Q: The target is a heme-binding protein from Nisaea: MKKTILACAALATLLALTPFHPSKAQNAEALVTYVSMKPEVALDLAKSALKICREAGYQVAVTVVDRAGMTQVVLRDRFAGPHTVSTATRKAWTAVSFRSSTLELSSLVQTDAVMAQLPNITNALVLGGGVPVLAAGKIVGGIGISGAPGADLDDDCAQKAIETIQEFLDF

The starting design is a 65-residue minibinder: QFFDFYDLEGLTPEEFEEAFMEAFEDMLEMFRENGDEGLDPDNIAKIMRVFYRLMEKRWEKANNR

Predicted structure:
């Protein structure tokens, strides 16, 4: 465990300091591909999330990011606070980066000494409301919501919104 | 509900280490595409430790531990 962490840390440092490392494309290819949601699907997801939260009585901001964590769609309801867009965006980025909902990550931060470092990572935001979006077991993007009275409510809106488009992703 | 893109069930420790290296390299590639502050060595070290721990917990859970 410690040996593996040390070896991985050294490898990660070496990889981060070099302009190119062909670890994924060994001897076969120098390029990789991944799948992300089309902008229209990301928009439908964001609209569903906004509607679901609004119908629950909450004014929120919703950000949908692609597989690389880059923003595809931002929707802000009329009365959502000015901070909610950046908060939603960081939640979405965190969920895609760490392949977990930010609600689950927030629980792990409270119960695990190693996970307690997560809030110290640049751009990470460990508050519920960020959820990865999967298609056929692969991450294709993420969604973040901010503005409900609790992080569990932000997360609930996100989970329900994903359900509304999930069958389109699995075909 | 959670991460399903890595089949961790039944992996030996050696197979788990290989899965982690592949997943972490994929995550580093994503940071390079973003061209952001995530490439800072200290930040990367924190990310590596957290990501390893997260995958380890999933592996333990998948093996009923």
């Amino acid at each position: 465990m410690k040996k593996t962490i040390l070896a991985c840390a050294a490898l990660a440092t070496l990889l981060a300091l070099t302009p190119f490392h062909p670890s994924k494309a060994q001897n076969a290819e120098a390029l990789v591909t991944y799948v992300s949601m089309k902008p229209e699907v990301a928009l439908d997801l964001a609209k569903s999330a906004l509607k679901i939260c609004r119908e629950a009585g909450y004014q929120v901001a919703v950000t949908v990011v692609d597989r690389a964590g880059m923003t595809q769609v931002v929707l802000r309801d009329r009365f959502a606070g000015p901070h909610t867009v950046s908060t939603a965006t960081r939640k979405a980025w965190t969920a895609v980066s760490f392949r977990s909902s930010t609600l689950e990550l927030s629980s792990l931060v409270q119960t695990d000494a190693v996970m307690a470092q997560l809030p110290n990572i640049t751009n990470a935001l460990v508050l519920g409301g960020g959820v990865p979006v999967l298609a056929a077991g692969k991450i294709v993007g993420g969604i973040g919501i901010s503005g409900a009275p609790g992080a569990d409510l932000d997360d609930d809106c996100a989970q329900k919104a994903i359900e509304t488009i999930q069958e389109f992703l699995d075909f | 509900q959670f991460f399903d893109f890595y089949d961790l069930e039944g992996l030996t420790p050696e197979e788990f280490e290989e899965a982690f290296m592949e997943a972490f390299e994929d995550m580093l590639e994503m940071f390079r595409e973003n061209g952001d502050e995530g490439l800072d060595p200290d930040n990367i070290a924190k990310i590596m430790r957290v990501f390893y721990r997260l995958m380890e917990k999933r592996w333990e859970k998948a093996n009923n531990r």

Where do they meet?

A: The binder's two helices cover a hydrophobic patch around target Trp93, Phe98, Met115 and Ile121, and touch the target's N-terminal helix. The target also presents basic Arg67 and Arg99 and acidic Glu104 and Asp112. Every structure and outcome here is a model's prediction, with nothing measured experimentally.

Q: With that design as the parent sequence, what do the binder replacements p.Met21Tyr, p.Ile47Phe and p.Leu54Phe do together?

A: Predicted affinity decreases. In the parent, Met21 in helix 1 touches target Cys8, while in helix 2, Ile47 meets target Phe98 and Ile121, and Leu54 meets target Phe98 and Leu105. The variant cannot be placed reliably. The larger rings may crowd the interface, but none can be blamed individually.

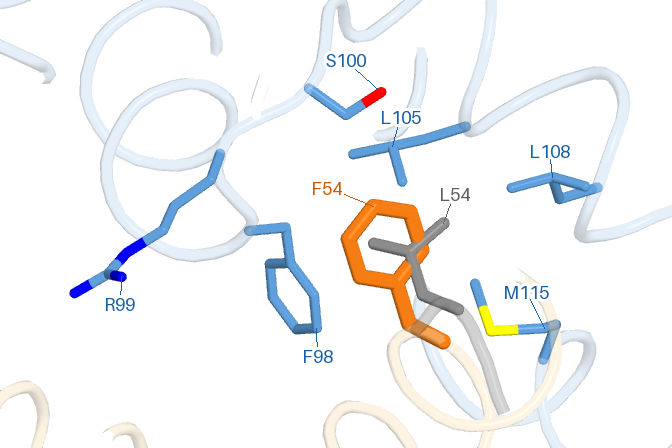
The p.Leu54Phe site, with the old side chain gray, the new one orange, and target residues including Phe98 and Leu105 blue. Throughout, dashed lines are the polar contacts of just the one model drawn; a bond that most other predictions lack is treated as absent in the text.

Q: What about p.Asp26Glu, in helix 1?

A: This variant is a better predicted binder and becomes the parent sequence. Asp26 forms salt bridges with target Arg67 and Arg99, whereas the longer glutamate holds no consistent contact here, so its own contacts don't explain the gain. Elsewhere, binder Asn43 gains a hydrogen bond to target Thr122, and binder Lys46 gains one to the backbone of target Asn120.

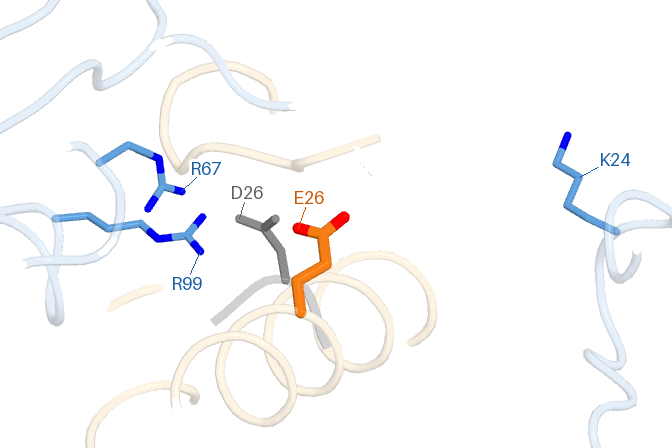
The p.Asp26Glu replacement with target Arg67 and Arg99.

Q: How does p.Met30Phe fare?

A: It is less likely to bind, by the model. Met30 in helix 1 rests against target Ala68, and the ring also reaches target Tyr34 and Arg67. However, the new hydrogen bonds from binder Asn43 and Lys46 disappear, which may outweigh the extra packing in this parent.

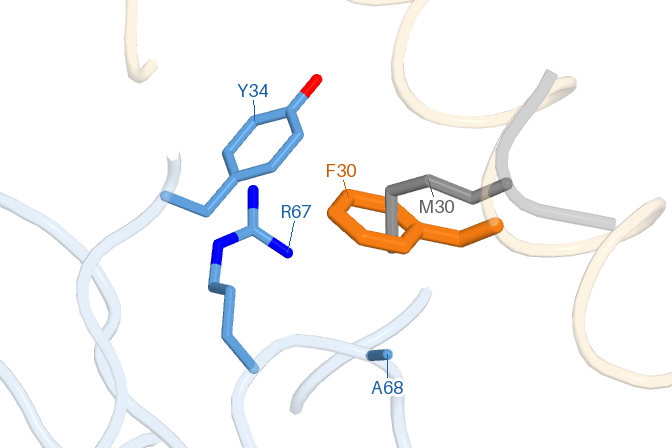
The p.Met30Phe replacement with target Tyr34, Arg67 and Ala68.

Q: And p.Arg53Glu, in helix 2?

A: Predicted affinity falls. Both side chains lie against target Asp112, Val114 and Met115, but arginine's salt bridge with that aspartate gives way to neighbouring negative charges. Repulsion is a likely cause.

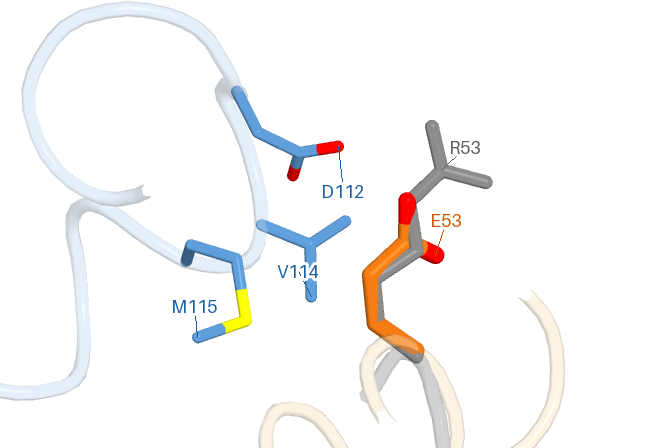
The p.Arg53Glu replacement with target Asp112, Val114 and Met115.

Q: What does p.Ile47Phe do alone?

A: Predicted affinity is essentially unchanged, so the parent keeps Ile47. Isoleucine touches target Ile121, and phenylalanine adds target Ser97 and Phe98. Touching more residues brings no evident advantage here.

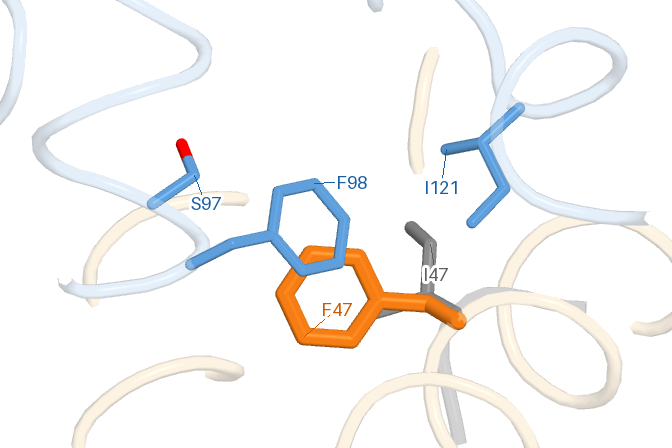
The p.Ile47Phe replacement with target Ser97, Phe98 and Ile121.

Q: What happens with p.Arg58Leu?

A: The variant is a poorer predicted binder. Arg58, late in helix 2, donates a hydrogen bond to target Ser100 and pairs with target Glu104. Leucine can do neither and finds no lasting contact, suggesting that this spot suits a positive side chain.

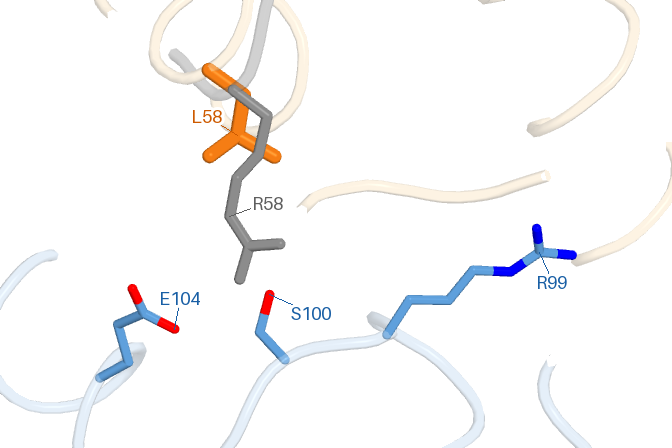
The p.Arg58Leu replacement with target Ser100 and Glu104.

Q: And p.Phe24His, in helix 1?

A: By the model, binding becomes less likely. Phe24 has no regular target partner in the parent, yet the histidine variant has no dependable placement. Target contacts don't explain this; perhaps the more polar ring disturbs the binder's own packing.

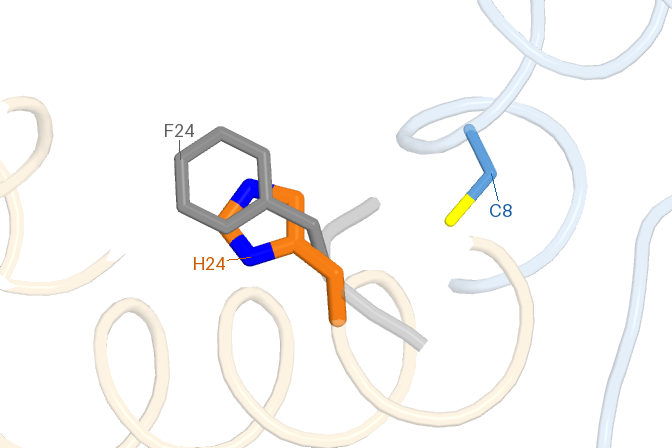
The p.Phe24His replacement with target Cys8.

Q: What comes of combining p.Asn34Ser, p.Arg53Glu and p.Arg58Lys?

A: Predicted affinity decreases, and the binder shifts on the target. Asn34 in helix 1 only grazes target Ala68 and Met70, while serine settles against that methionine. Lys58 keeps the salt bridge to target Glu104 but lacks arginine's hydrogen bond to target Ser100. Glu53 again replaces attraction to target Asp112 with like charges, a plausible contributor since it is unfavorable alone.

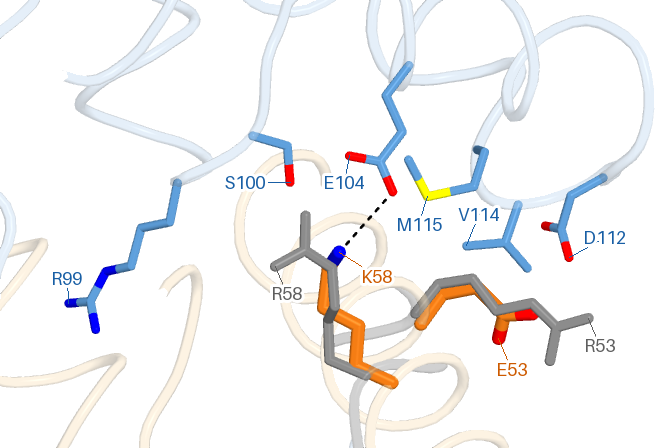
The p.Arg53Glu and p.Arg58Lys replacements with target residues including Ser100, Glu104 and Asp112.

Q: How about p.Glu25Met, p.Met30Asn and p.Met48Ile?

A: This variant is a far poorer predicted binder, with no trustworthy position on the target. In the parent, Met30 touches target Ala68, while Glu25 in helix 1 and Met48 in helix 2 have no persistent target contact. Polar asparagine may serve poorly at position 30, but its effect cannot be separated from the others.

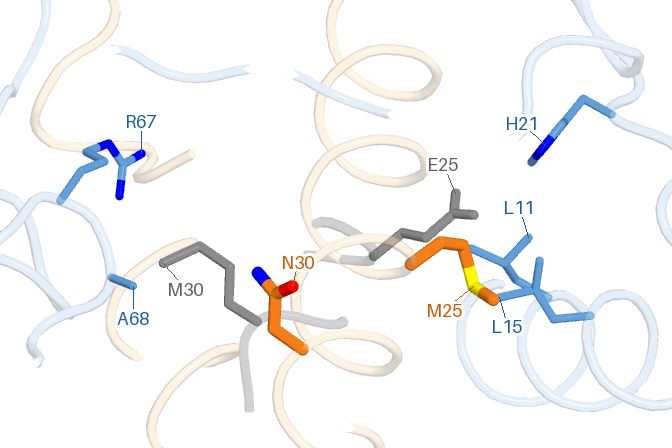
The p.Met30Asn and p.Glu25Met replacements, with the variant laid onto the parent's pose, and target residues including Leu11, Leu15 and Ala68.

Q: What does p.Glu33Gln do?

A: Predicted affinity increases, and Gln33 joins Glu26 in the parent sequence. Glutamate at this helix 1 position has no stable target contact, whereas glutamine brushes target Ala68 and Met70. Binder Phe31 also gains contact with target Thr122. Removing the charge may ease the helix's approach, though such light contacts are thin evidence.

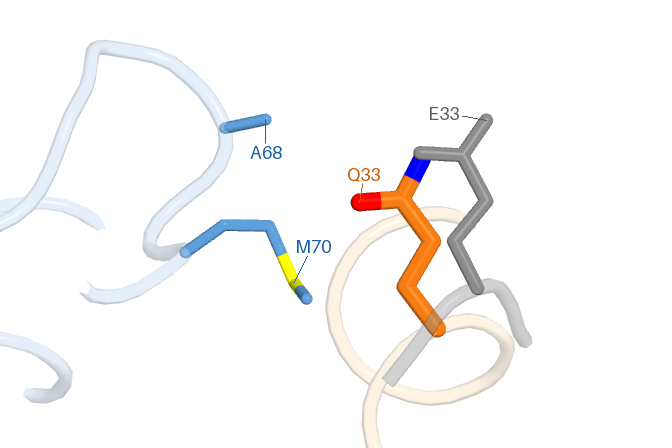
The p.Glu33Gln replacement with target Ala68 and Met70, the old binder laid onto the new pose.

Q: And p.Glu26Arg?

A: Predicted affinity drops sharply. In the current parent, Glu26 does form salt bridges with target Arg67 and Arg99, and it lies against target Tyr34. Arginine loses these and only skims target Val32. The basic pair probably repels it, while accepting either aspartate or glutamate.

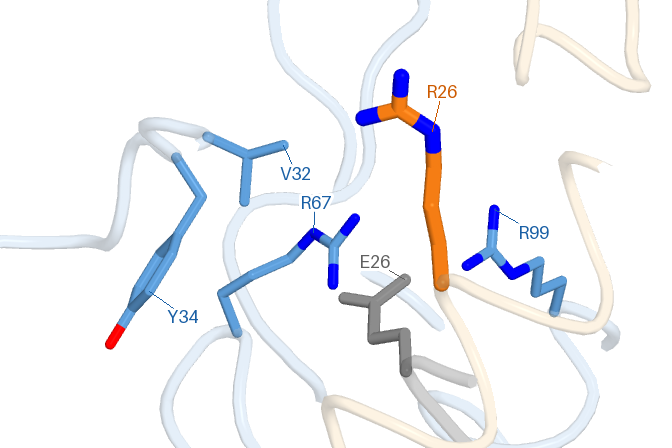
The p.Glu26Arg replacement with target Val32, Tyr34, Arg67 and Arg99.

Q: How does p.Arg53Glu fare in this parent?

A: It is much less likely to bind, by the model. Packing against target Asp112, Val114 and Met115 survives, but the salt bridge again becomes a meeting of like charges. A loss in two different parents suggests that charge matters here beyond packing.

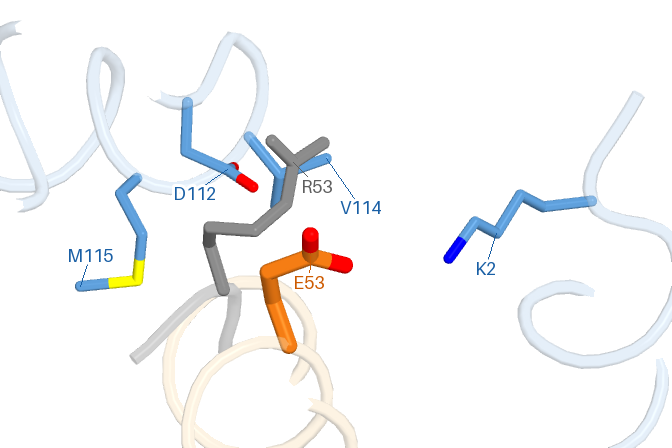
The p.Arg53Glu site with target residues including Asp112, Val114 and Met115.

Q: What about p.Lys46Tyr, in helix 2?

A: The result is a much poorer predicted binder. Lys46 lies along target Asn120 and Ile121 and donates a hydrogen bond to the former's backbone. With tyrosine, no convincing arrangement emerges. A rigid ring may be unable to follow this loop as flexible lysine does.

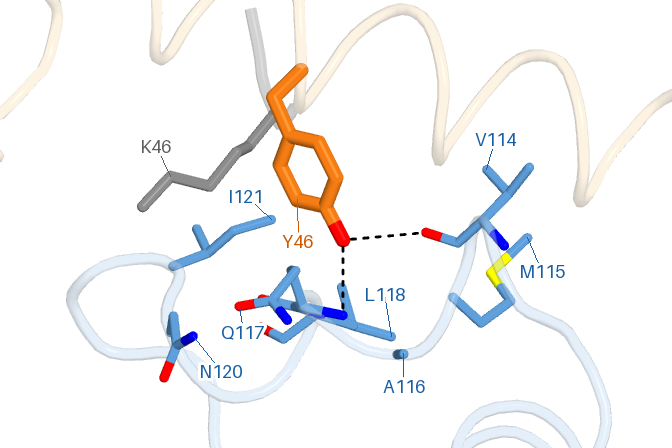
The p.Lys46Tyr replacement with target residues including Gln117, Asn120 and Ile121.

Q: And p.Asn43Thr, in the same helix?

A: Predicted affinity decreases greatly. Asn43 touches target Ile121 and hydrogen-bonds to the backbone of target Thr122, while the variant's placement is uncertain. Threonine is also polar, but its shorter, branched side chain may not reach that backbone.

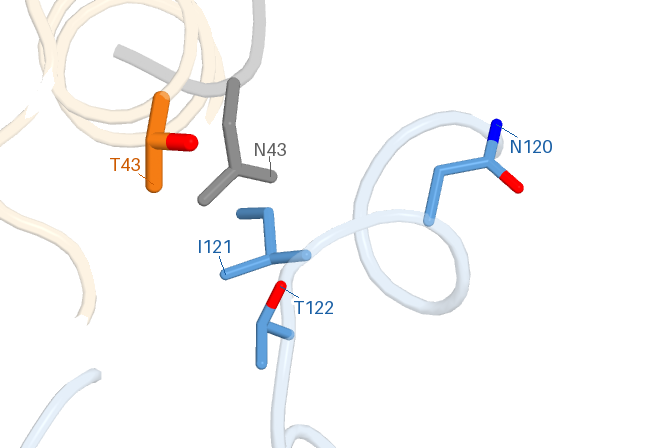
The p.Asn43Thr replacement with target Asn120, Ile121 and Thr122.

Q: What happens with p.Met30Phe, p.Asn34Val and p.Lys57Ile together?

A: The variant is far more likely to bind, by the model, and all three enter the parent sequence. Phe30 keeps methionine's contacts with target Ala68, Val96 and Ser97 and adds target Gly69 and Trp93. Where Asn34 hardly reaches target Asn123, valine sits against both it and target Trp93. In helix 2, position 57 trades a salt bridge with target Asp112 for hydrophobic contact with target Leu108.

Better nonpolar packing may explain the gain, but no single replacement earns the credit. Since p.Met30Phe alone lowers predicted affinity in an earlier parent, its value may depend on its neighbours.

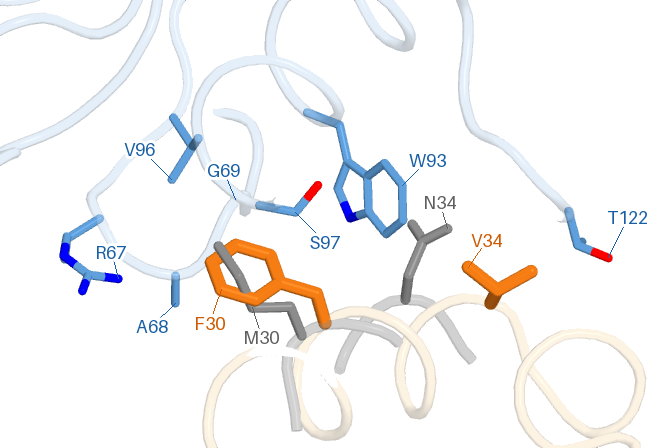
The p.Met30Phe and p.Asn34Val replacements with target residues including Ala68, Trp93 and Val96, the old binder laid onto the new pose.

Q: What does p.Asn43Gln do?

A: It lowers predicted affinity. Glutamine keeps asparagine's hydrogen bonds to target Thr122 and adds one to the backbone of target Asn120. Meanwhile, binder Phe30 leaves target Gly69, Trp93 and Val96 for target Tyr34 and Arg67. The longer side chain may gain its bond at the expense of packing elsewhere.

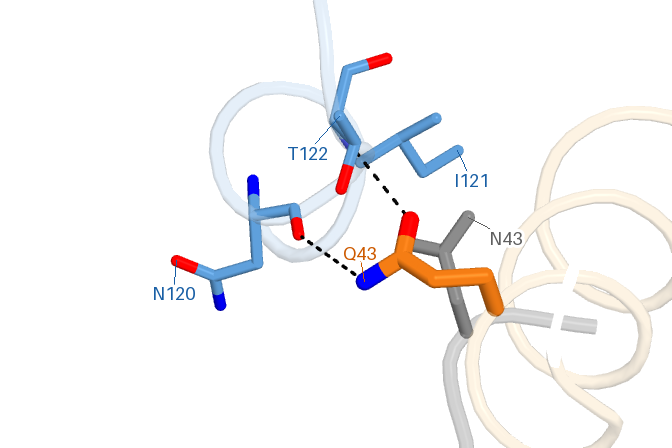
The p.Asn43Gln replacement with target Asn120, Ile121 and Thr122.

Q: Which design comes out best overall?

A: The one carrying p.Asp26Glu, p.Met30Phe, p.Glu33Gln, p.Asn34Val and p.Lys57Ile. It is a far better predicted binder than the start, with a confidently modelled interface.

Its sequence is: QFFDFYDLEGLTPEEFEEAFMEAFEEMLEFFRQVGDEGLDPDNIAKIMRVFYRLMEIRWEKANNR

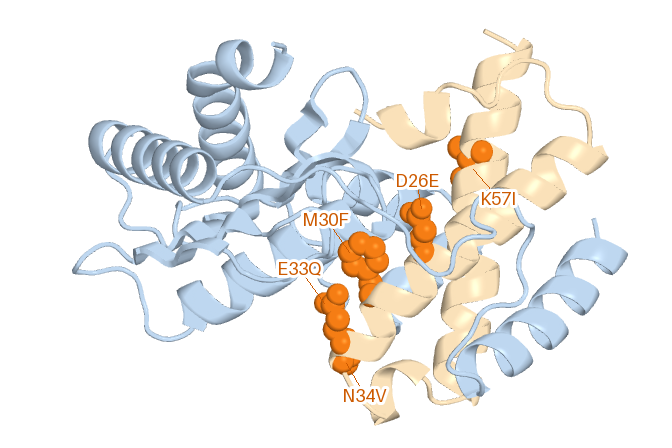
The whole final complex, with the target pale blue, the binder pale orange, and side chains that differ from the start as orange spheres.

Q: What does this target want from a binder?

A: On helix 1, the predictions favor an acid at position 26, preferably glutamate, facing target Arg67 and Arg99, and neutral glutamine at 33 beside target Ala68 and Met70. As a set, they favor Phe30 and Val34 against target Trp93 with helix 2's Ile57 against target Leu108. Binder Met27, Phe31, Ile47, Val50 and Leu54 cover the hydrophobic surface around target Phe98, Met115 and Ile121.

On helix 2, they also favor specific polar partners: Asn43 and Lys46 for the target loop from Asn120 to Thr122, and Arg53 for target Asp112. Arginine is preferred to leucine at 58, although its contacts do not persist in the final complex.

The predictions argue against reversing the charge at binder positions 26 or 53, putting tyrosine at 46 or histidine at 24, and shortening or lengthening Asn43. Extra contacts alone do not ensure higher predicted affinity, especially when existing ones are lost in exchange.